# Reshaping an antibody interface with a DUF771 protein

The target is a DUF771 domain-containing protein, possibly just one domain of it.

Target sequence: MAATVQVVIDETYLQKEVSRQVNERLADMGIGTWWDMKRLQYETSRSYDWLIEYVICDPRVQKFAKQKNNRWLFKAKEMKEFLNKYFEEL

The site is largely helical, with adjoining loop and strand residues, and the binder is an antibody Fv.

Starting design: VH: EVQLVESGGGLVQPGKSLKLSCEASGFSISRRLMHWVRQAPGRGLESVAYIFDYAGIQKYADAVKGRFTVSRDNAKNLLFLQMNILKSEDTAMYYCARLTHLGNYWGQGTMVTVSS VL: DIQMTQSPSSLPASLGDRVTINCQASQDVGYLLNWYQQKPGKAPKLLIYYADNLEDGVPSRFSGSGSGRDSSFTISSLESEDIGSYYCQQRLEMRYTFGPGTKLEIK

Modelled complex:
């Protein structure tokens, strides 16, 4: 006597799990509305102190950067645009 | 050679005001986060305030909030600490400083003594 | 504000001893922690940045370790020139606060 087991894939569950994992990967990559300092360090390969003095203290950055609860927050799109311009100024 | 030179310290009575200055040379304070740090005689280091460049972003120790104001003149490479309503607890050596590993610079300090 | 504590507050030690000073922050500061030496009558001097990076010109007998809320500073073999006070400093909150200090004395 052989028992056969069929696995029925719930497409709704699978879609939710795939979406969750994609969102986690995007969050891990820092592709979102806001970046934190860890993401900014990753994207620029610069130290915390370098970023404070050369990026955060730049007047162009001040309108899309803030510190809340001892954490830096940046508007991701604006920071990326700034960094692209800053690269050309180097 | 990098140098930070504080001035304006002295003996002052409680309730009075004093303005400290810090002149930087060998580097520009423009675009630098600058600090005031104090040390009461025989005591540890206490961060008093910091100031960003153009952002107008400043933060103060609770003990000095509302009484002290930090400001800067980037063109003259000067940092200031306006100290109002001085108390005996404000007696300390006052240092100006840049506190990053890209440049960790301290002045020799200026002594402020608040005594009747 | 992020409060910093240090232990011990006073540390008598003999030449050649291994000396360890501990620092604790009131919240997780990651690796954003410095160590300073202050000799009597002098301004503080940076020894260690980012918890475990030795500043240029600082002797290799000095080291730092730890992260988050707990860090330590070690002198592997104490020398007479190492007398002074030692301070940790958090670097997460931009008003960089210091520990209360540890006074290192030769017995």
């Amino acid at each position: 006597m052989a028992a056969t087991v069929q696995v029925v894939i719930d497409e709704t569950y699978l879609q939710k799990e795939v979406s969750r994992q994609v969102n986690e990967r995007l969050a891990d990559m820092g592709i979102g509305t806001w970046w934190d300092m860890k993401r900014l360090q990753y994207e620029t390969s610069r130290s915390y102190d370098w970023l404070i003095e050369y990026v955060i203290c730049d007047p162009r950055v001040q309108k899309f950067a803030k510190q809340k609860n001892n954490r830096w927050l940046f508007k991701a799109k604006e920071m990326k645009e700034f960094l692209n311009k800053y690269f050309e100024e180097l | 050679e990098v140098q930070l030179v504080e001035s304006g310290g002295g003996l002052v009575q409680p309730g009075k005001s004093l303005k400290l200055s810090c002149e930087a040379s060998g580097f520009s304070i423009s675009r630098r986060l600058m600090h005031w740090v104090r040390q009461a005689p025989g005591r540890g280091l206490e961060s008093v305030a910091y100031i960003f460049d153009y952002a107008g972003i400043q933060k103060y120790a609770d003990a000095v909030k509302g009484r002290f104001t930090v400001s800067r003149d980037n063109a003259k490479n000067l940092l200031f600490l306006q100290m109002n309503i001085l108390k005996s607890e404000d007696t300390a050596m006052y240092y100006c400083a840049r506190l990053t590993h890209l440049g960790n610079y301290w002045g020799q300090g200026t002594m402020v003594t608040v005594s009747s | 504000d992020i409060q910093m504590t240090q232990s011990p507050s006073s540390l008598p030690a003999s030449l050649g001893d291994r000396v360890t000073i501990n620092c604790q922050a009131s919240q997780d500061v990651g690796y954003l922690l410095n160590w300073y030496q202050q000799k009597p009558g002098k301004a503080p001097k940076l020894l260690i940045y980012y918890a475990d990076n030795l500043e240029d010109g600082v002797p290799s007998r000095f080291s730092g370790s730890g992260s988050g809320r707990d860090s330590s500073f070690t002198i592997s073999s104490l020398e007479s020139e190492d007398i002074g006070s030692y301070y940790c400093q958090q670097r997460l909150e931009m008003r960089y606060t210091f520990g209360p200090g540890t006074k290192l004395e030769i017995k």

Numbering is sequential along each chain. Initially, the heavy chain meets target Asp49, Glu53 and the surface around Cys57, while the light chain reaches Tyr48, Asp49 and Asn70. All structures and binding effects here are computed, not measured, and may be mistaken. Each candidate is built on the reference, the best design so far.

## Candidate 1

With glycine in place of heavy-chain Arg31, methionine in place of light-chain Leu32 and arginine in place of light-chain Tyr96, the predicted interaction is far weaker than the reference's. Arg31 had paired with target Asp58 and Leu32 had rested against Tyr48, while Tyr96 had no stable partner. The candidate cannot be placed reliably, leaving the cause unclear. The starting design stays.

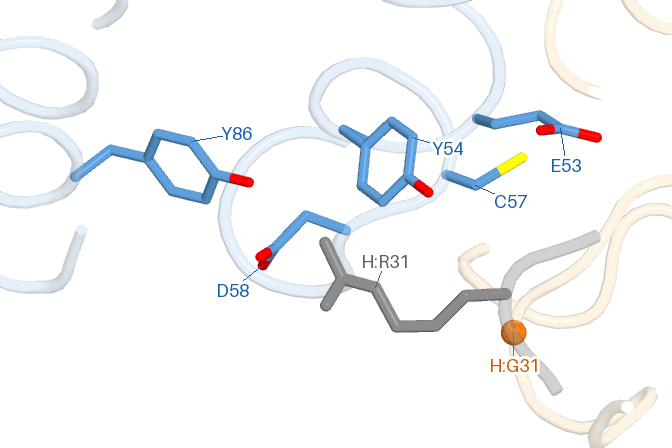
Glycine in place of heavy-chain Arg31, overlaid on the earlier pose near target Asp58 and Tyr86, with the old side chain gray, the new residue orange and target residues blue. Throughout, dashed lines are the polar contacts of just the one model drawn; the discussion ignores those that don't recur across predictions.

## Candidate 2

Leucine in place of heavy-chain Ile57, isoleucine in place of light-chain Arg91 and arginine in place of light-chain Tyr96 give a firmer predicted hold than the reference's. The salt bridge to target Asp49 passes from position 91 to Arg96, and light-chain Tyr50 gains a hydrogen bond to Asp49. Ile91 only grazes the target, and position 57 remains unengaged. Position 96 may present the charge better, though Arg96 also appeared in the much weaker first candidate. All three swaps carry forward.

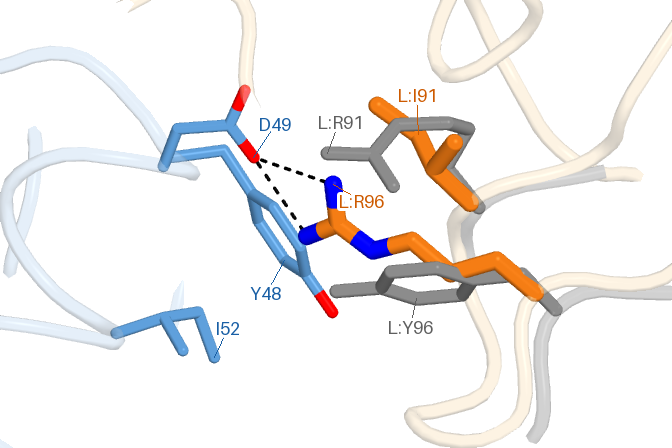
Isoleucine and arginine in place of light-chain Arg91 and Tyr96, near target Tyr48, Asp49 and Ile52.

## Candidate 3

Versus the reference, aspartate in place of light-chain Gly30 is predicted to bind better. Where glycine made no lasting contact, this CDR-L1 carboxylate forms a salt bridge with target Lys38. The charge pairing apparently outweighs a lost contact between heavy-chain Ala55 and target Gln62. The swap is kept.

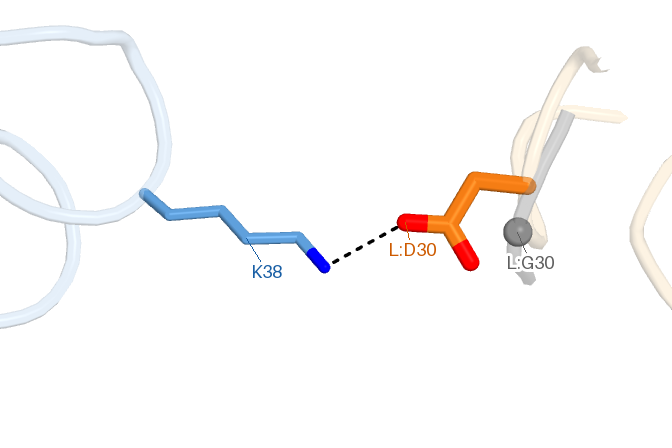
Aspartate in place of light-chain Gly30, beside target Lys38.

## Candidate 4

Carrying alanine, phenylalanine and lysine in place of light-chain Tyr50, Ile91 and Arg96, respectively, the binder forms a weaker modelled interaction than the reference. Lys96 preserves the bridge to target Asp49, and Phe91 leans on Tyr48. Alanine, however, gives up Tyr50's packing along target Ser47 to Asp49 and its hydrogen bonding, plausibly the main cost. The reference stands.

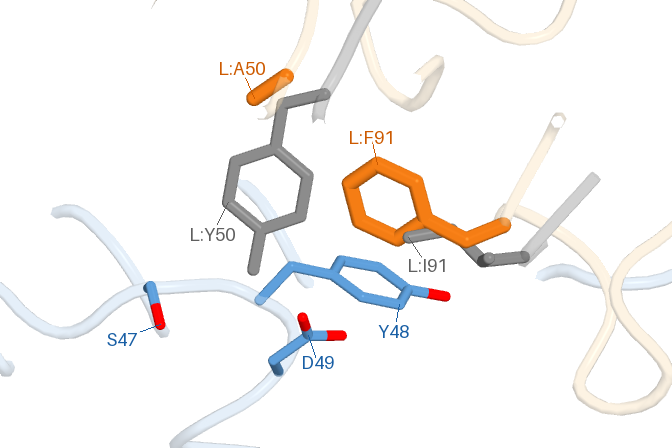
Alanine and phenylalanine in place of light-chain Tyr50 and Ile91, near target Ser47, Tyr48 and Asp49.

## Candidate 5

With tyrosine in place of heavy-chain Phe52, the computed hold is neither clearly firmer nor looser than the reference's. The CDR-H2 ring still lies against target Cys57 and now also reaches Trp72, so an added contact need not bring a gain. Phe52 stays.

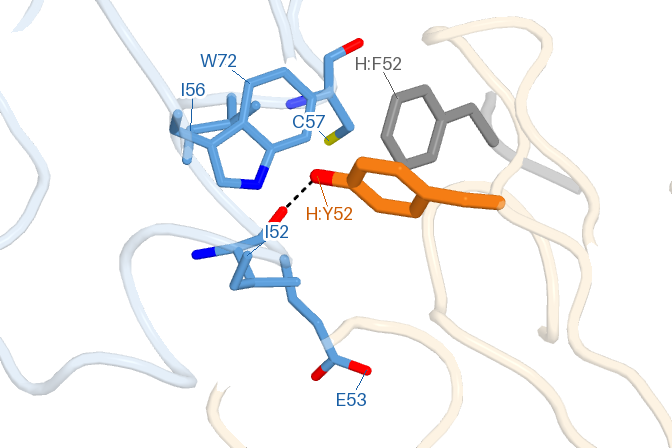
Tyrosine in place of heavy-chain Phe52, near target Cys57 and Trp72.

## Candidate 6

Valine in place of heavy-chain Leu33 is expected to bind worse than the reference. Leucine brushes target Ile52 and Glu53, whereas the shorter valine brushes Ile52 and Cys57. Target Glu53 gains a salt bridge with heavy-chain Arg32 but loses contact with heavy-chain Thr100. These mixed shifts do not readily explain the decline. Leu33 is retained.

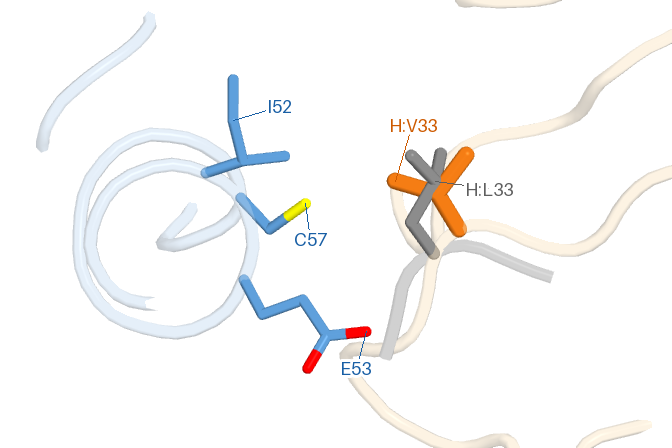
Valine in place of heavy-chain Leu33, near target Ile52, Glu53 and Cys57.

## Candidate 7

With isoleucine in place of light-chain Leu32, the predicted interaction is weaker than the reference's. Both side chains sit against target Tyr48, but heavy-chain Tyr54 and His101 lose their respective contacts with target Gln62 and Ser47. Branching nearer the backbone may shift how the antibody sits. The swap is dropped.

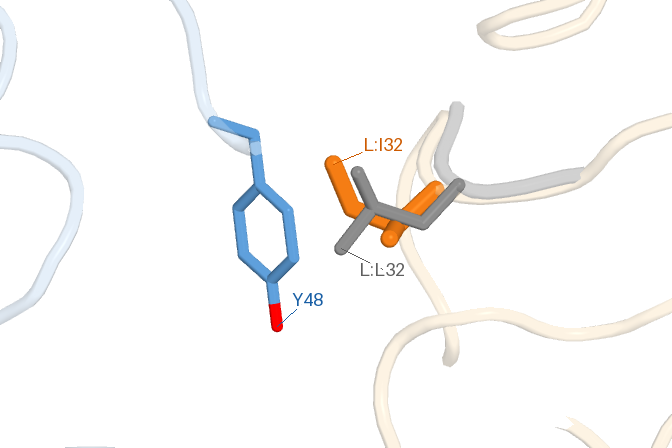
Isoleucine in place of light-chain Leu32, beside target Tyr48.

## Candidate 8

Tyrosine in place of heavy-chain Arg32, with lysines in place of light-chain Tyr31 and Leu92, gives a far looser modelled hold than the reference's. Previously, Arg32 hydrogen-bonded to target Tyr54 and Tyr31 to Gln41, while Leu92 lay against Asn70 and Arg71. Lysine near target Arg71 could be repelled, but there is no dependable binding geometry to check this against. The reference is unchanged.

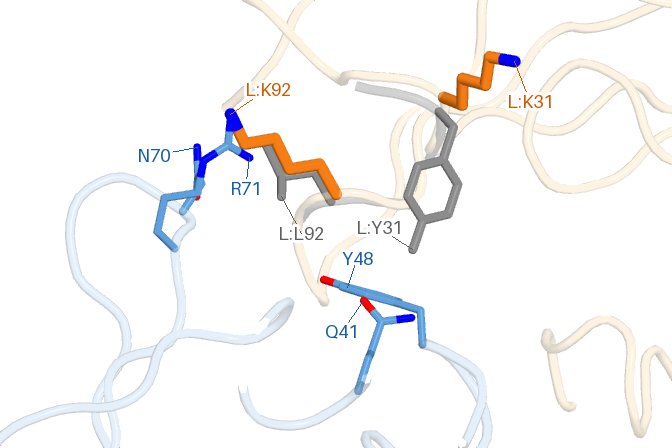
Lysines in place of light-chain Leu92 and Tyr31, overlaid on the earlier pose near target Gln41, Tyr48, Asn70 and Arg71.

## Candidate 9

Versus the reference, a candidate with glycine, serine and phenylalanine in place of light-chain Asp28, Asp30 and Tyr31 is predicted to bind far worse. Asp28 had a backbone hydrogen bond to target Arg71. Serine lacks the charge that paired with Lys38, and phenylalanine lacks a hydroxyl for Gln41. CDR-L1's polar groups may therefore matter collectively, although the new binding arrangement is uncertain. None of the swaps is kept.

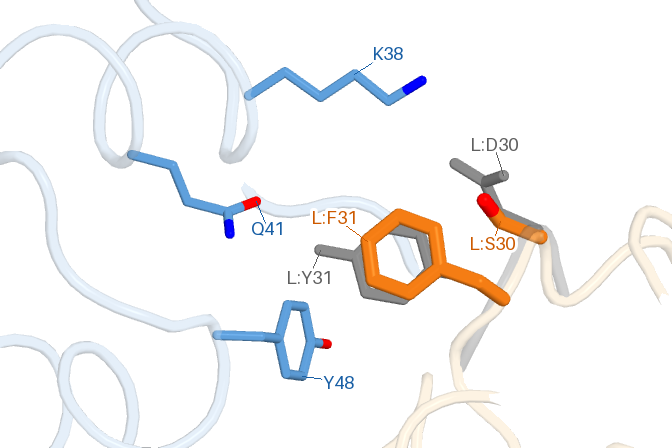
Phenylalanine and serine in place of light-chain Tyr31 and Asp30, overlaid on the earlier pose near target Lys38 and Gln41.

## Candidate 10

Carrying threonine in place of heavy-chain Ser28 and aspartate in place of light-chain Glu93, the binder forms a stronger predicted interaction than the reference. Position 28 still has no regular partner, and the shorter acid still touches target Asn70. The benefit may be indirect, since heavy-chain Arg31 now meets target Cys57 and heavy-chain Arg32 hydrogen-bonds to the Glu53 backbone, though other contacts lapse. Both swaps enter the reference.

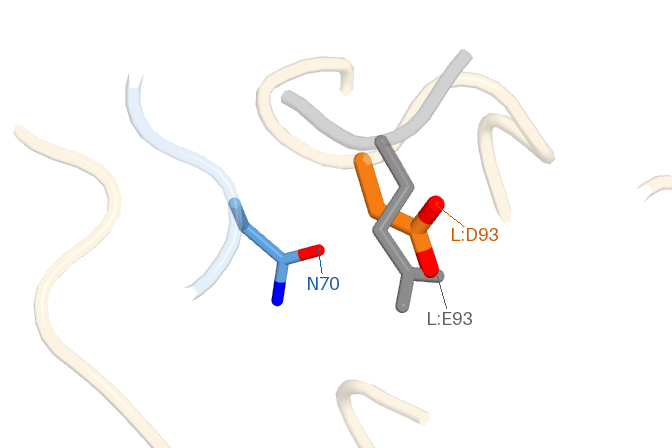
Aspartate in place of light-chain Glu93, beside target Asn70.

## Candidate 11

With phenylalanine and proline in place of heavy-chain Tyr54 and Leu57, and arginine in place of light-chain Tyr50, the computed hold is far looser than the reference's. Phe54 packs broadly but loses the hydrogen bond to target Ala65's backbone. Pro57 gives up Trp72 and only skims Gln67. Arg50 merely brushes Ser47, abandoning tyrosine's contacts with Tyr48 and Asp49. Any of these losses could contribute, and the reference stays.

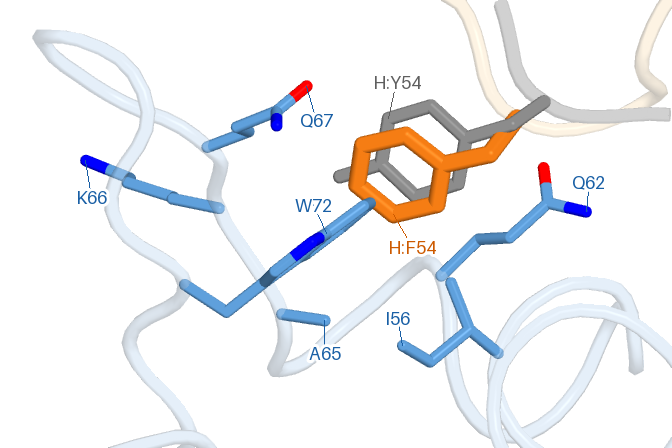
Phenylalanine in place of heavy-chain Tyr54, near target Gln62, Ala65 and Trp72.

## Candidate 12

Alanines in place of heavy-chain Leu102 and light-chain Leu92 give far worse predicted binding than the reference. Ala102 no longer reaches target Asp49 and Trp50. Ala92 makes backbone hydrogen bonds to Tyr48 and Gln67 but loses the packing against Asn70 and Arg71. Methyl groups probably cannot fill the space the leucines occupied. Both leucines remain.

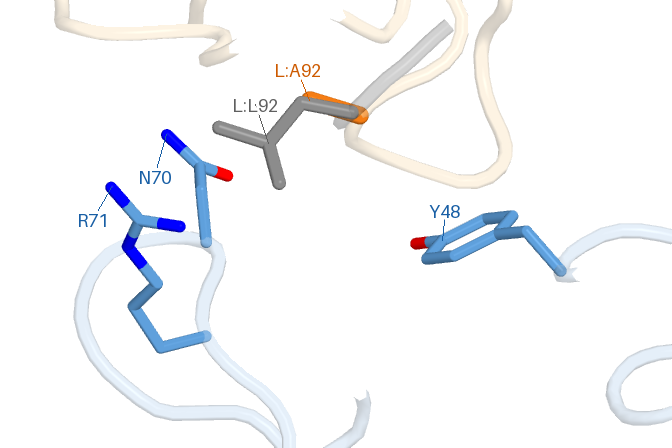
Alanine in place of light-chain Leu92, near target Tyr48, Asn70 and Arg71.

## Candidate 13

With threonine and glutamate in place of heavy-chain Arg32 and Asp53, the modelled interaction is weaker than the reference's. Short, neutral threonine loses arginine's salt bridge and hydrogen bond with target Glu53, while the new glutamate loses the backbone hydrogen bond to Gln62. Either loss might account for the decline, and neither swap is kept.

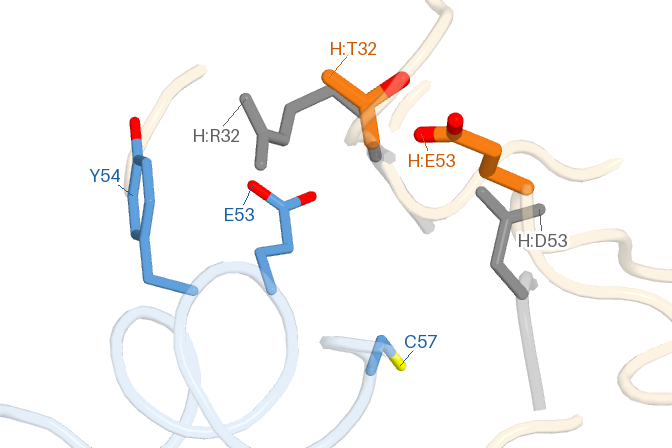
Threonine and glutamate in place of heavy-chain Arg32 and Asp53, near target Glu53, Tyr54 and Cys57.

## Candidate 14

Serine, asparagine and threonine in place of heavy-chain Phe52, Gly56 and His101 give a firmer predicted hold than the reference's. Ser52 keeps contact with target Cys57 but releases Ile52 and Ile56. Where glycine was unengaged, Asn56 hydrogen-bonds to the Cys57 backbone and rests on Pro59. Thr101 trades a hydrogen bond to Ser47 for one to Asp49, keeping its backbone bond there. These polar contacts may outweigh the lost ring and the lapse of heavy-chain Arg32's salt bridge. All three swaps carry forward.

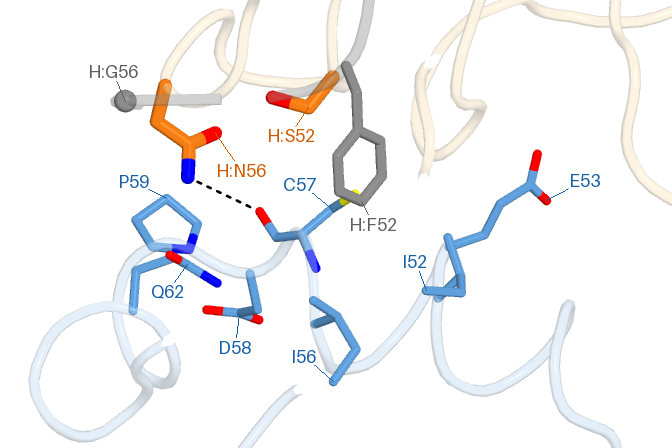
Serine and asparagine in place of heavy-chain Phe52 and Gly56, near target Ile56, Cys57 and Pro59.

## Candidate 15

Versus the reference, alanine in place of heavy-chain Arg32, with threonine and leucine in place of light-chain Asp28 and Asp30, is expected to bind far worse. In this reference both aspartates form salt bridges with target Arg71, and their neutral replacements make no persistent contact. Ala32 also retains little of arginine's contact with target Glu53. Lost charge pairing is a likely contributor, and the swaps are discarded.

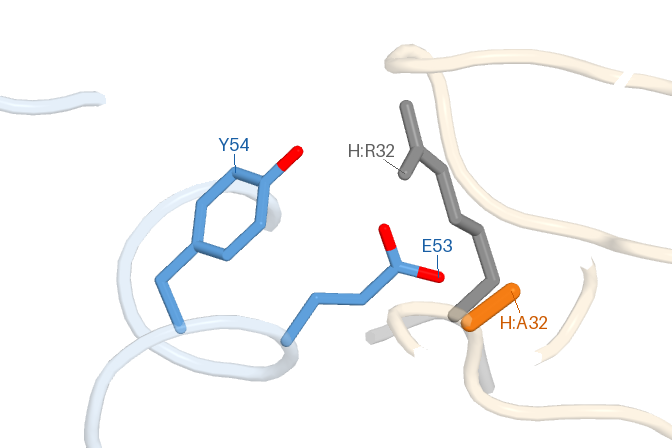
Alanine in place of heavy-chain Arg32, near target Glu53 and Tyr54.

## The resulting design

Candidate 14 is the best overall and is predicted to bind far better than the start, with a confidently modelled interface. It has acquired heavy-chain Thr28, Ser52, Asn56, Leu57 and Thr101, and light-chain Asp30, Ile91, Asp93 and Arg96.

Final design: VH: EVQLVESGGGLVQPGKSLKLSCEASGFTISRRLMHWVRQAPGRGLESVAYISDYANLQKYADAVKGRFTVSRDNAKNLLFLQMNILKSEDTAMYYCARLTTLGNYWGQGTMVTVSS VL: DIQMTQSPSSLPASLGDRVTINCQASQDVDYLLNWYQQKPGKAPKLLIYYADNLEDGVPSRFSGSGSGRDSSFTISSLESEDIGSYYCQQILDMRRTFGPGTKLEIK

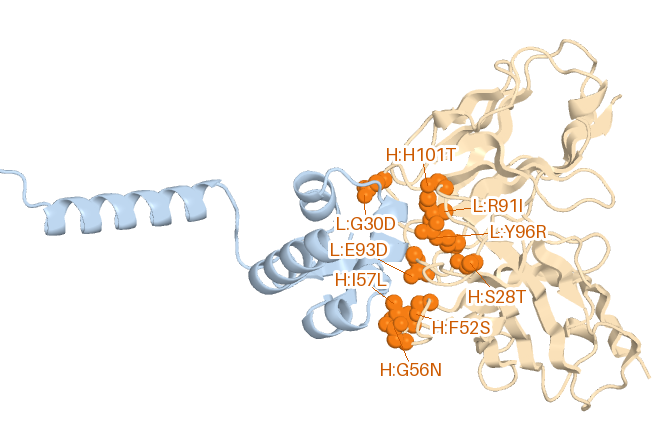
The final complex, with the target pale blue, the binder pale orange and side chains that differ from the start as orange spheres.

## What this target wants

The predictions favor complementary charges: a positive side chain at light-chain 96 for target Asp49, heavy-chain Arg98 for Glu53, and acids at light-chain 28 and 30 for the basic Lys38 and Arg71. Of these, only Asp30 has its benefit shown in isolation.

They also favor light-chain Tyr50 and Leu32 around target Tyr48, light-chain Leu92 against Arg71, and heavy-chain Leu102 against Trp50. Smaller polar residues at heavy-chain 52 and 101, together with Asn56, appear to suit target Cys57, Pro59 and Asp49.

Even conservative swaps can cost predicted affinity, as isoleucine at light-chain 32 and valine at heavy-chain 33 each do. The combined swaps also argue, less directly, against replacing heavy-chain Arg32 or light-chain Tyr50, trimming the interface leucines to alanine, or neutralizing the CDR-L1 acids.